# Fitting a nanobody to a DUF2750 domain-containing protein

A tryptophan in a helix is the landmark of this site on a DUF2750 domain-containing protein from Alteromonadales. Leucine, methionine and phenylalanine join it in a hydrophobic patch, beside a loop of small and polar residues.

Target sequence: MSELTEKQIAAIDSMSDQVRFDHLLKNIKQQQSVWTLANDSGCLLIDTGEEQCLLLFSHEQLAAYWGAQEHQEFQPLEIQLSVFTEKWLPGMANDGFYLACQPNLQGEAFVESPTEFAASFI

Starting nanobody, 116 residues: QLQLVESGGGLVQAGGSMRLSCAASGSLLSPDQGWHRQAPGKQRELVAAIVFSETNYDDSVKGRFTISRDNTKNTVYLQMNSLKVEDTAVYYCARRKPDGDDSYYWGQGTQVTVSS

In silico complex, binder last:
């Protein structure tokens, strides 16, 4: 649960966007935390052309593998789920940011608004 | 690398208004941003902060100063009204580092001088 094998990482990477999203939700509910990428200056946002998105990962290793591709100056950052849902999501909704949920290594992800994402935890 | 650049400072008469801007390079989310100031011979002190969706102000500036931000420009503002000579200081924008109880990342500062 806390650590993934290489085989498990490859299996997650091969999933569809919707299945990776469902996997993300299941894991972050169980572990009560979520991972993103950050450096000393802030958290990485990826521009999808229409939205600026915070990246969400279920596991540190997934965040690290993703970041190592093209964002080596960023490190995994763990956020407690209660802090994420109570503070980050409302703040992001006010700011017009979105979420890219469990992206694969090609950068594909289910994109969701903070308000709709928060509804998953009511 | 993130760079924070303050602008808008200068000389103003007491009772006047001034707007400071702090532009950041890069596409980064930082929930905790603010303005601090340092008067001659004093420690740097918080003036105003945005923390997630909440704003906080030092008591000495409440009702006179307003902090805001514009995500499309990655810029934080400080609107300063009813300025007093006591507001004279170097003003710094800051972003709190995201890994918990760490220090802030600072701009170079902009001088605000309020004359009587």
């Amino acid at each position: 649960m806390s650590e993934l094998t290489e085989k498990q990482i490859a299996a997650i990477d091969s999933m569809s966007d919707q299945v990776r999203f469902d996997h993300l939700l299941k894991n972050i509910k169980q572990q009560q935390s979520v991972w993103t990428l950050a450096n000393d200056s802030g958290c990485l946002l990826i521009d999808t052309g229409e939205e600026q998105c915070l990246l969400l990962f279920s596991h540190e290793q997934l965040a690290a593998y993703w970041g190592a591709q093209e964002h080596q100056e960023f490190q995994p950052l763990e956020i407690q789920l209660s802090v994420f849902t109570e503070k980050w999501l409302p703040g992001m909704a006010n700011d017009g940011f979105y979420l890219a949920c469990q992206p694969n290594l090609q950068g594909e992800a289910f994109v969701e608004s903070p308000t709709e994402f928060a509804a998953s935890f009511i | 690398q993130l760079q924070l650049v303050e602008s808008g400072g200068g000389l103003v008469q007491a009772g006047g208004s001034m707007r400071l801007s702090c532009a950041a390079s890069g596409s980064l989310l930082s929930p905790d941003q603010g303005w601090h100031r340092q008067a001659p011979g004093k420690q740097r002190e918080l003036v105003a902060a945005i923390v997630f969706s909440e704003t906080n102000y030092d008591d000495s500036v409440k009702g006179r100063f307003t902090i805001s931000r514009d995500n499309t420009k990655n810029t934080v503002y400080l609107q300063m009204n009813s300025l007093k000579v006591e507001d004279t200081a170097v003003y710094y924008c800051a972003r709190r580092k995201p890994d918990g109880d760490d220090s802030y990342y600072w701009g170079q500062g902009t001088q605000v001088t309020v004359s009587s």

At the start, the binder's CDR1 rests L29 against target L45, W88, M92 and F97, while its CDR2 lays F52 on target K87 and W88. CDR3 meets the target loop around D40, and framework residues R69 and N71 engage target D95.

All structures and binding changes here are computed, not measured, and reflect how a model judges each variant's interface. Each variant is made from the parent sequence, meaning the best design so far, and edits always refer to the binder.

## S27->F

Problem: Is the S27->F variant predicted to improve on the parent sequence?

Solution: No, it is a large step backward. In the parent sequence, CDR1 residue S27 hydrogen-bonds to target Q52 and pairs its backbone with that of target L45. With phenylalanine, the binder cannot be placed reliably, suggesting that a bulky ring does not suit this close, polar approach.

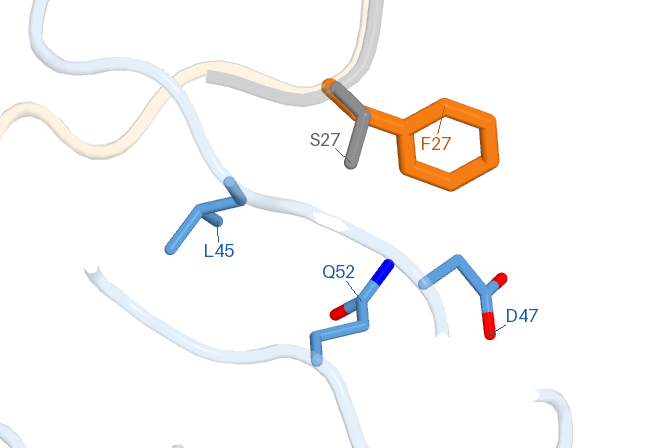
S27->F is shown with the old side chain gray, the new one orange, and target L45, D47 and Q52 blue. In every panel, a dashed line is a polar contact in that particular model; the description keeps to bonds found in a majority of the models.

## F52->W

Problem: How would you characterise the impact of F52->W on the bound state?

Solution: Its predicted stability is essentially unaltered. Tryptophan keeps this CDR2 position's packing against target K87 and W88 and extends it to G91 and M92. The larger ring appears to fit, but the extra contact brings no clear benefit, so the binder keeps F52.

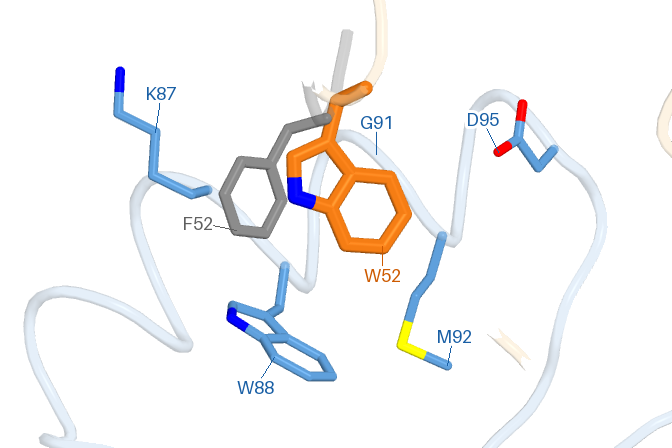
F52->W is shown with target K87, W88, G91 and M92.

## L29->I/F52->N

Problem: Is predicted binding diminished in the L29->I/F52->N variant?

Solution: Yes, greatly. Binder L29 and F52 both lean on target W88 in the parent sequence, and no dependable complex emerges once they are replaced. Isoleucine branches closer to the backbone, while asparagine gives up the aromatic surface. Either change could be responsible.

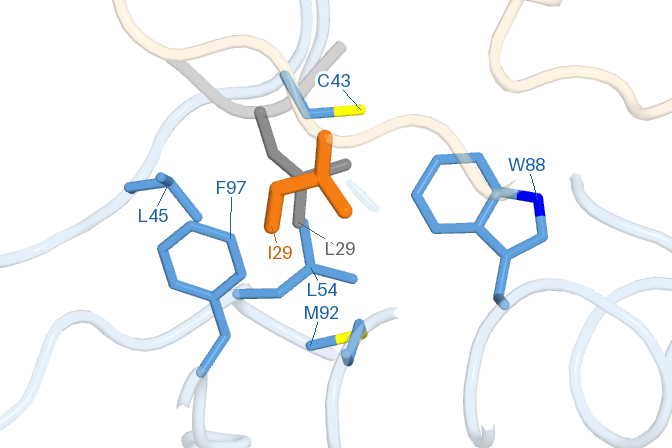
L29->I is shown among target C43, L45, W88, M92 and F97.

## L28->T/N56->Y

Problem: Where does L28->T/N56->Y belong: predicted stronger binder, weaker binder, or no change?

Solution: It is a predicted stronger binder, and both edits carry forward. In CDR1, L28 lay against target S41, G42 and F74; threonine hydrogen-bonds to S41 and touches G42, C43 and F74. Position 56 in CDR2 has no consistent target contact before or after.

Elsewhere, binder S27 and R95 gain hydrogen bonds to the backbones of target L45 and S41, respectively. Binder K97 forms a salt bridge with target D40, and binder D99 no longer crowds that like charge. A better polar fit may explain the gain, but neither edit can be credited alone.

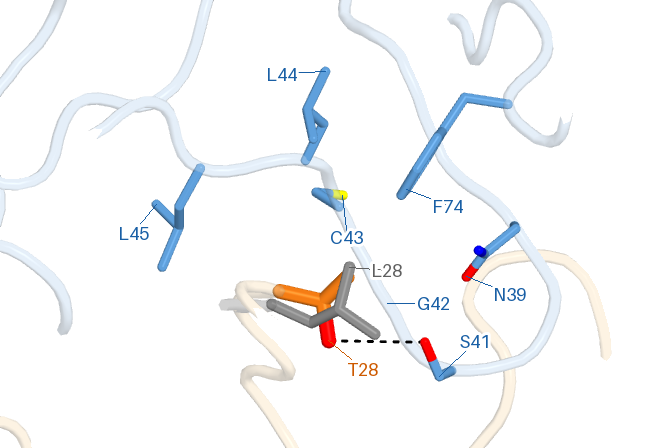
L28->T is shown with target S41, G42, C43 and F74.

## R95->H

Problem: For predicted binding, is the R95->H variant an upgrade or a downgrade?

Solution: A severe downgrade. R95 in CDR3 donates a hydrogen bond to the backbone of target S41, and histidine leaves the binding arrangement uncertain. The shorter side chain may lack the reach, or may support the binder's loop less well.

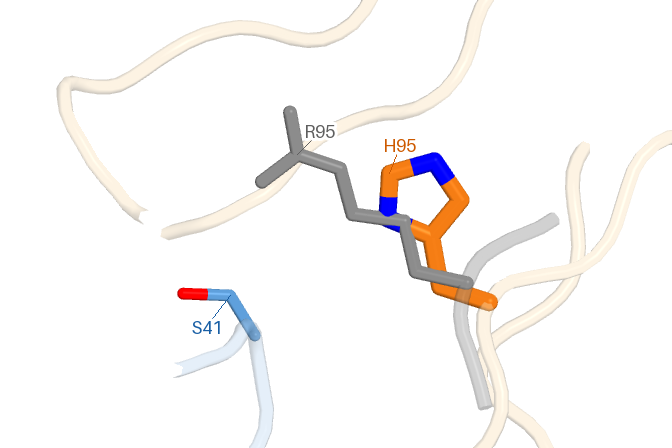
R95->H is shown beside target S41.

## L29->I/P98->E

Problem: What do you predict L29->I/P98->E does to complex formation?

Solution: Complex formation is predicted to be strongly disfavoured. The parent sequence has L29 in the hydrophobic patch and CDR3 residue P98 against target G42; the variant has no trustworthy placement. Isoleucine may fit the patch poorly, or glutamate may be repelled by target D40.

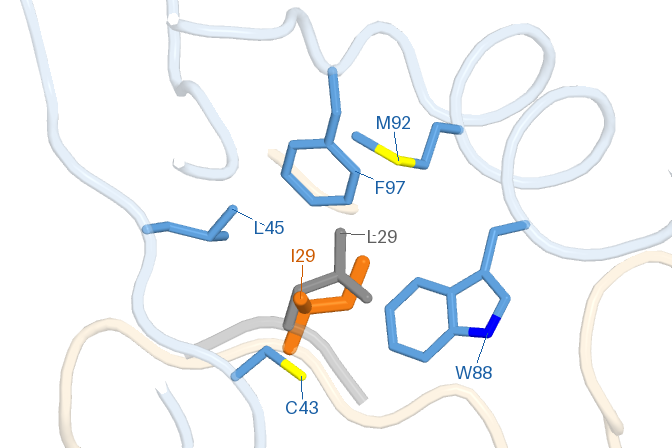
L29->I is shown against target L45, W88, M92 and F97.

## T28->V

Problem: Is the T28->V variant predicted to be an improvement on the parent sequence?

Solution: No, roughly equal, so T28 stays. Valine has threonine's shape without its hydroxyl. It keeps the contacts with target G42, C43 and F74, and packs against S41 instead of hydrogen-bonding to it. Binder R95 also loses its bond to target S41. These bonds therefore seem dispensable, hinting that R95->H disturbs something more.

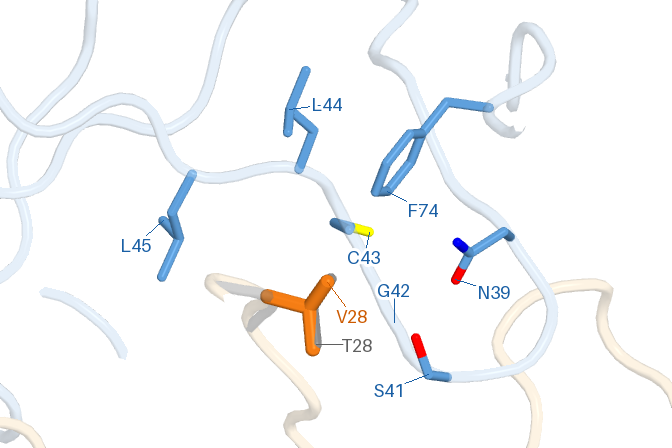
T28->V is shown with target S41, G42, C43 and F74.

## S27->Y/F52->D

Problem: How does S27->Y/F52->D affect the bound state?

Solution: The modelled bound state is heavily destabilised. Binder S27 was bonded to the backbone of target L45, and binder F52 covered target K87 and W88. The new contacts cannot be read reliably. Crowding by tyrosine and a charge in place of aromatic packing are both plausible costs.

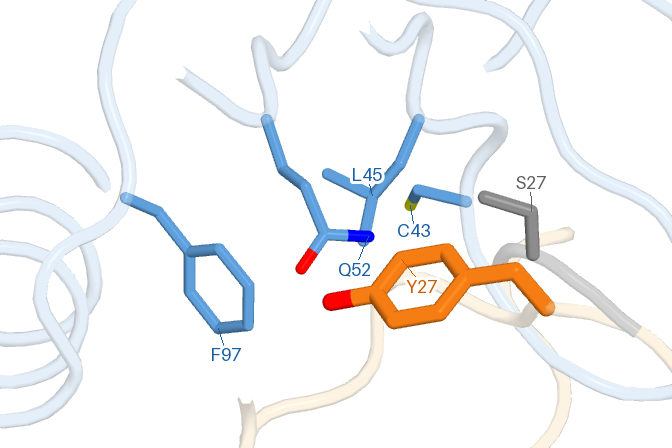
S27->Y is laid onto the parent sequence's pose, near target C43, L45, Q52 and F97.

## L29->M/F52->M

Problem: Does the L29->M/F52->M variant have diminished predicted binding?

Solution: Yes, sharply diminished. Both replaced residues packed around target W88, and the methionines yield no convincing complex. Since methionine is also hydrophobic, greasiness alone seems insufficient; shape or rigidity probably matters at one or both positions.

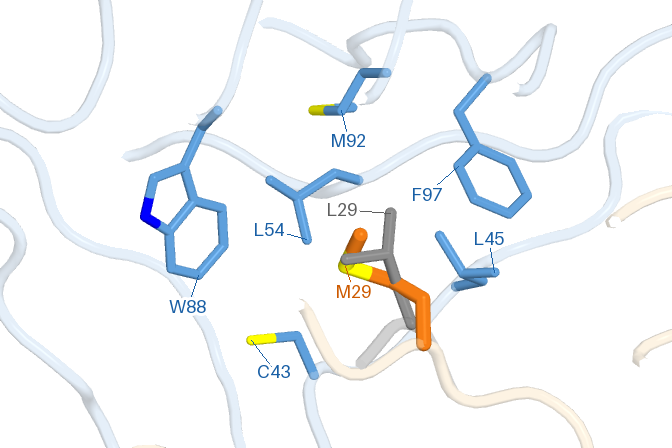
L29->M is shown among target L45, L54, W88, M92 and F97.

## L29->Q/F52->S

Problem: Which bin fits L29->Q/F52->S: predicted stronger binder, weaker binder, or no change?

Solution: A much weaker binder, by prediction. Polar side chains replace the leucine on target L45, W88, M92 and F97 and the ring on target K87 and W88. No settled arrangement results, perhaps because this largely nonpolar surface cannot repay them for shedding water.

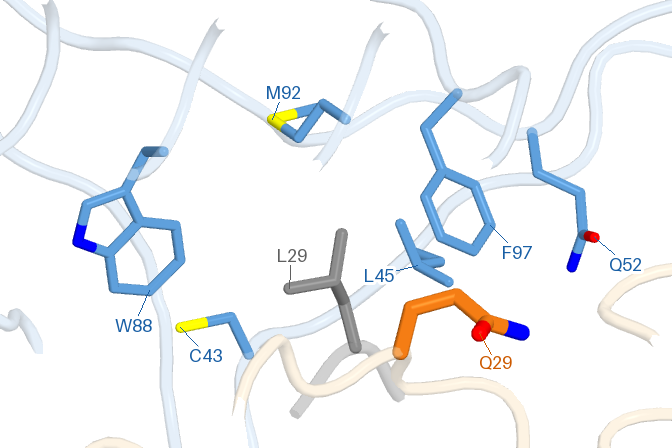
L29->Q is overlaid on the parent sequence's pose, with target L45, W88, M92 and F97.

## F52->Y

Problem: Is F52->Y an upgrade or a downgrade for computed binding?

Solution: Neither; it is a sideways move, and F52 remains. Tyrosine rests on target K87 and W88 as phenylalanine does, and binder P98 picks up contact with target N39. Together with the tryptophan variant, this suggests that these aromatic side chains are interchangeable here.

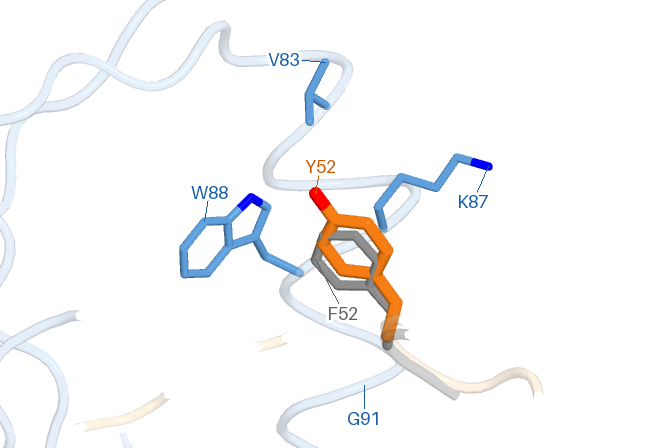
F52->Y is shown with target V83, K87, W88 and G91.

## S27->V/S53->H

Problem: What outcome do you expect for complex formation with S27->V/S53->H?

Solution: It is predicted to be disfavoured. Valine touches target L45 but loses serine's hydrogen bonds to it. In CDR2, S53 only grazed target P90 and G91, whereas histidine packs against P90. The lost polar contacts may outweigh the new packing, although the edits are not tested separately.

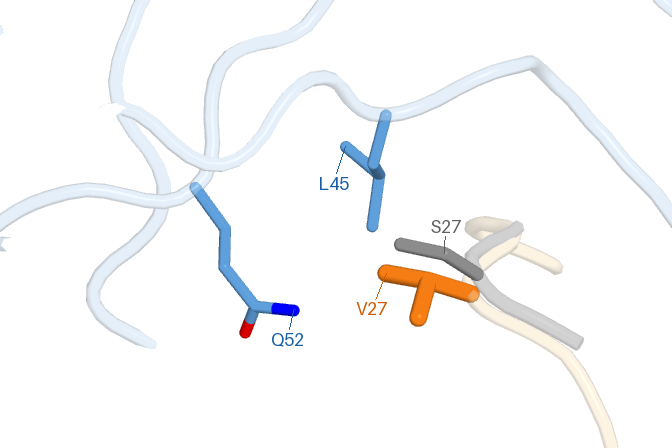
S27->V is shown beside target L45 and Q52.

## L29->A/F52->R

Problem: Would you expect the L29->A/F52->R variant to improve on the parent sequence?

Solution: No, the prediction is a long step backward. Alanine is probably too short to fill leucine's place in the hydrophobic patch, and arginine brings positive charge to where phenylalanine met target K87. With no reliable structure for the complex, both explanations remain inferences.

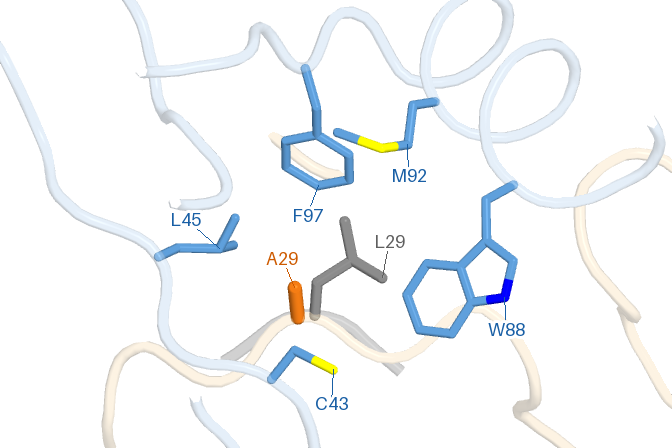
L29->A is laid onto the parent sequence's pose, with target L45, W88, M92 and F97.

## R95->L/K97->H

Problem: How would you describe the effect of R95->L/K97->H on the bound state?

Solution: The bound state is predicted to be greatly destabilised. In the parent sequence's CDR3, R95 bonds to the backbone of target S41, and K97 packs and forms a salt bridge with target D40. The variant's placement is unresolved. Removing positive charge near this acidic loop may be costly, as may a change in CDR3's shape.

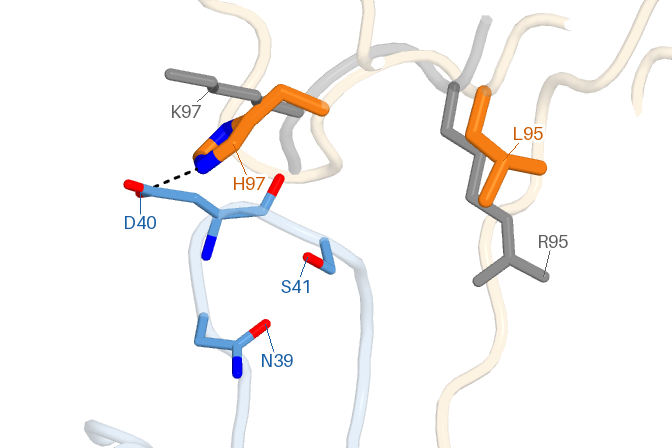
R95->L/K97->H is shown with target N39, D40 and S41.

## D99->S

Problem: Is modelled binding diminished in the D99->S variant?

Solution: No, it is about the same, and D99 stays. This CDR3 aspartate only brushes target L77, and serine finds no lasting contact, so there appears to be little lost or gained.

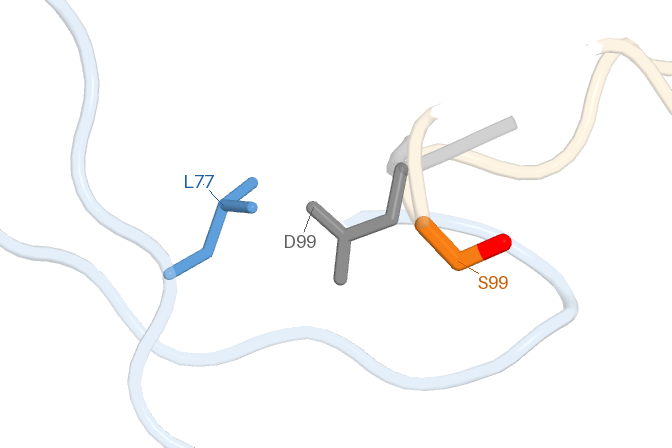
D99->S is shown near target L77.

## P98->I

Problem: How would you sort P98->I: predicted stronger binder, weaker binder, or no change?

Solution: It is a predicted stronger binder and becomes the parent sequence. Isoleucine keeps proline's contact with target G42, and adds packing and a backbone-to-backbone hydrogen bond with target D40. Proline has no amide hydrogen and restricts the backbone, so replacing it plausibly allows this pairing.

Binder Y105 also settles against target D40 and S41. The gain comes despite the loss of hydrogen bonds from binder T28 and R95 to target S41, and from the binder's S27 side chain to target L45.

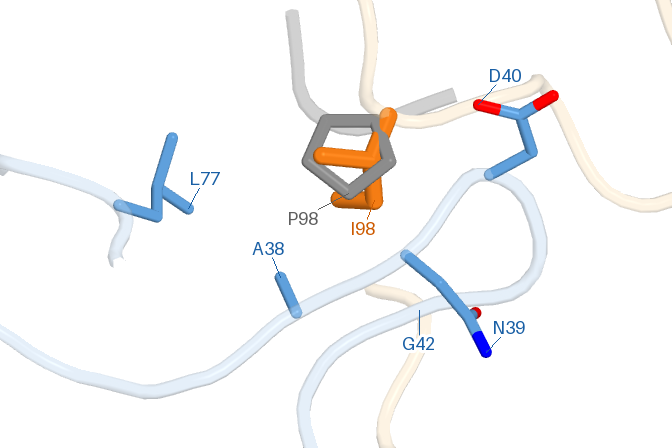
P98->I is shown with target A38, N39, D40 and G42.

## S30->Y

Problem: For expected binding, is the S30->Y variant an upgrade or a downgrade?

Solution: A downgrade. S30 in CDR1 scarcely reaches target S41, while tyrosine presses on S41 and G42. Binder S27 and T28 gain hydrogen bonds to target Q52 and S41, respectively. However, binder I98 loses its backbone bond to target D40, and binder Y105 leaves target S41. The ring may gain its contacts at CDR3's expense.

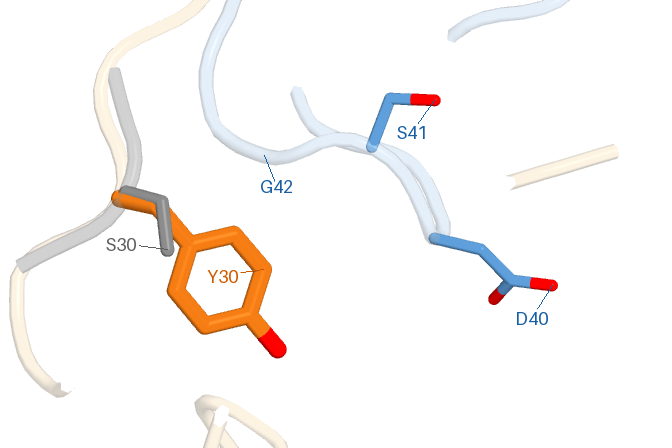
S30->Y is shown beside target D40, S41 and G42.

## R96->K

Problem: What does R96->K do to complex formation?

Solution: It is predicted to leave complex formation essentially unaffected, and R96 is kept. Both side chains are positive, and both make only glancing contact from CDR3 to target D40, which probably explains the indifference.

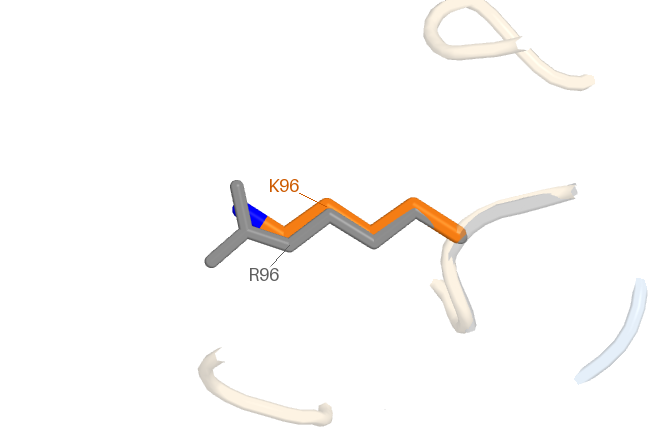
R96->K is shown with no target residue close enough to be drawn.

## T28->L/D99->R

Problem: Is the T28->L/D99->R variant predicted to improve on the parent sequence?

Solution: Yes, an improvement, and both edits are kept. In the parent sequence, D99 sits near the like charge of target D40. Arginine removes that repulsion and hydrogen-bonds to the backbones of target A38, Q75 and P76, a role suited to its long, donor-rich side chain.

Leucine returns to binder position 28, keeping target G42 and F74 and exchanging C43 for S41. Binder S27 trades its backbone pairing with target L45 for a bond to target Q52. Arginine's contacts are an attractive explanation, but its contribution is not isolated.

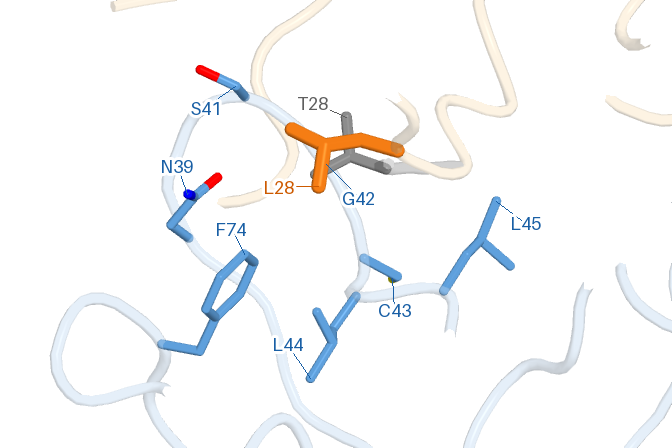
T28->L is shown with target S41, G42, C43 and F74.

## What this target wants from a binder

The best design carries N56->Y/P98->I/D99->R relative to the start. It is predicted to bind far better, with a confidently modelled interface.

Final sequence: QLQLVESGGGLVQAGGSMRLSCAASGSLLSPDQGWHRQAPGKQRELVAAIVFSETYYDDSVKGRFTISRDNTKNTVYLQMNSLKVEDTAVYYCARRKIRGDDSYYWGQGTQVTVSS

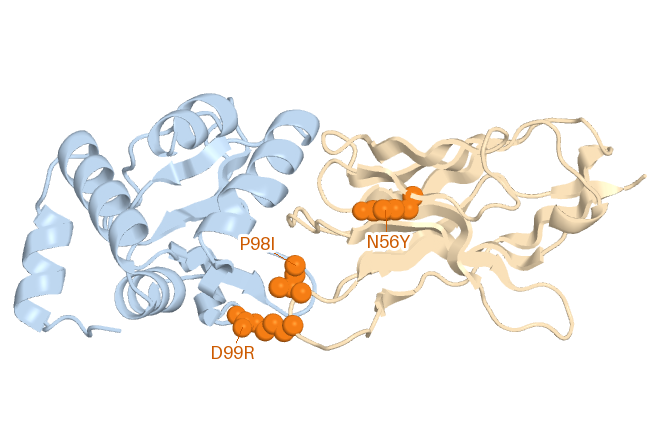
The final complex is shown with the target pale blue, the binder pale orange, and side chains that differ from the start as orange spheres.

At the hydrophobic patch around target W88, the predictions favour leucine at binder position 29 and an aromatic ring at 52. Every variant replacing L29 fares far worse, though each carries another edit. Binder position 27 favours a small, polar serine near target L45 and Q52, while 28 accepts leucine, threonine or valine. Binder R69 and N71 still engage target D95, but their importance is untested.

Along the target loop around D40, the predictions favour a CDR3 that keeps R95 and K97, pairs its backbone through I98, and reaches the target backbone with R99. The support for K97 and R99 comes from paired edits, and the final contacts explain neither the preference for R95 nor any role for binder Y56.

The predictions argue against rings at binder position 27, tyrosine at 30, and small or polar replacements for the L29 and F52 pair. Added contact alone is a poor guide, so judge each edit also by what it displaces.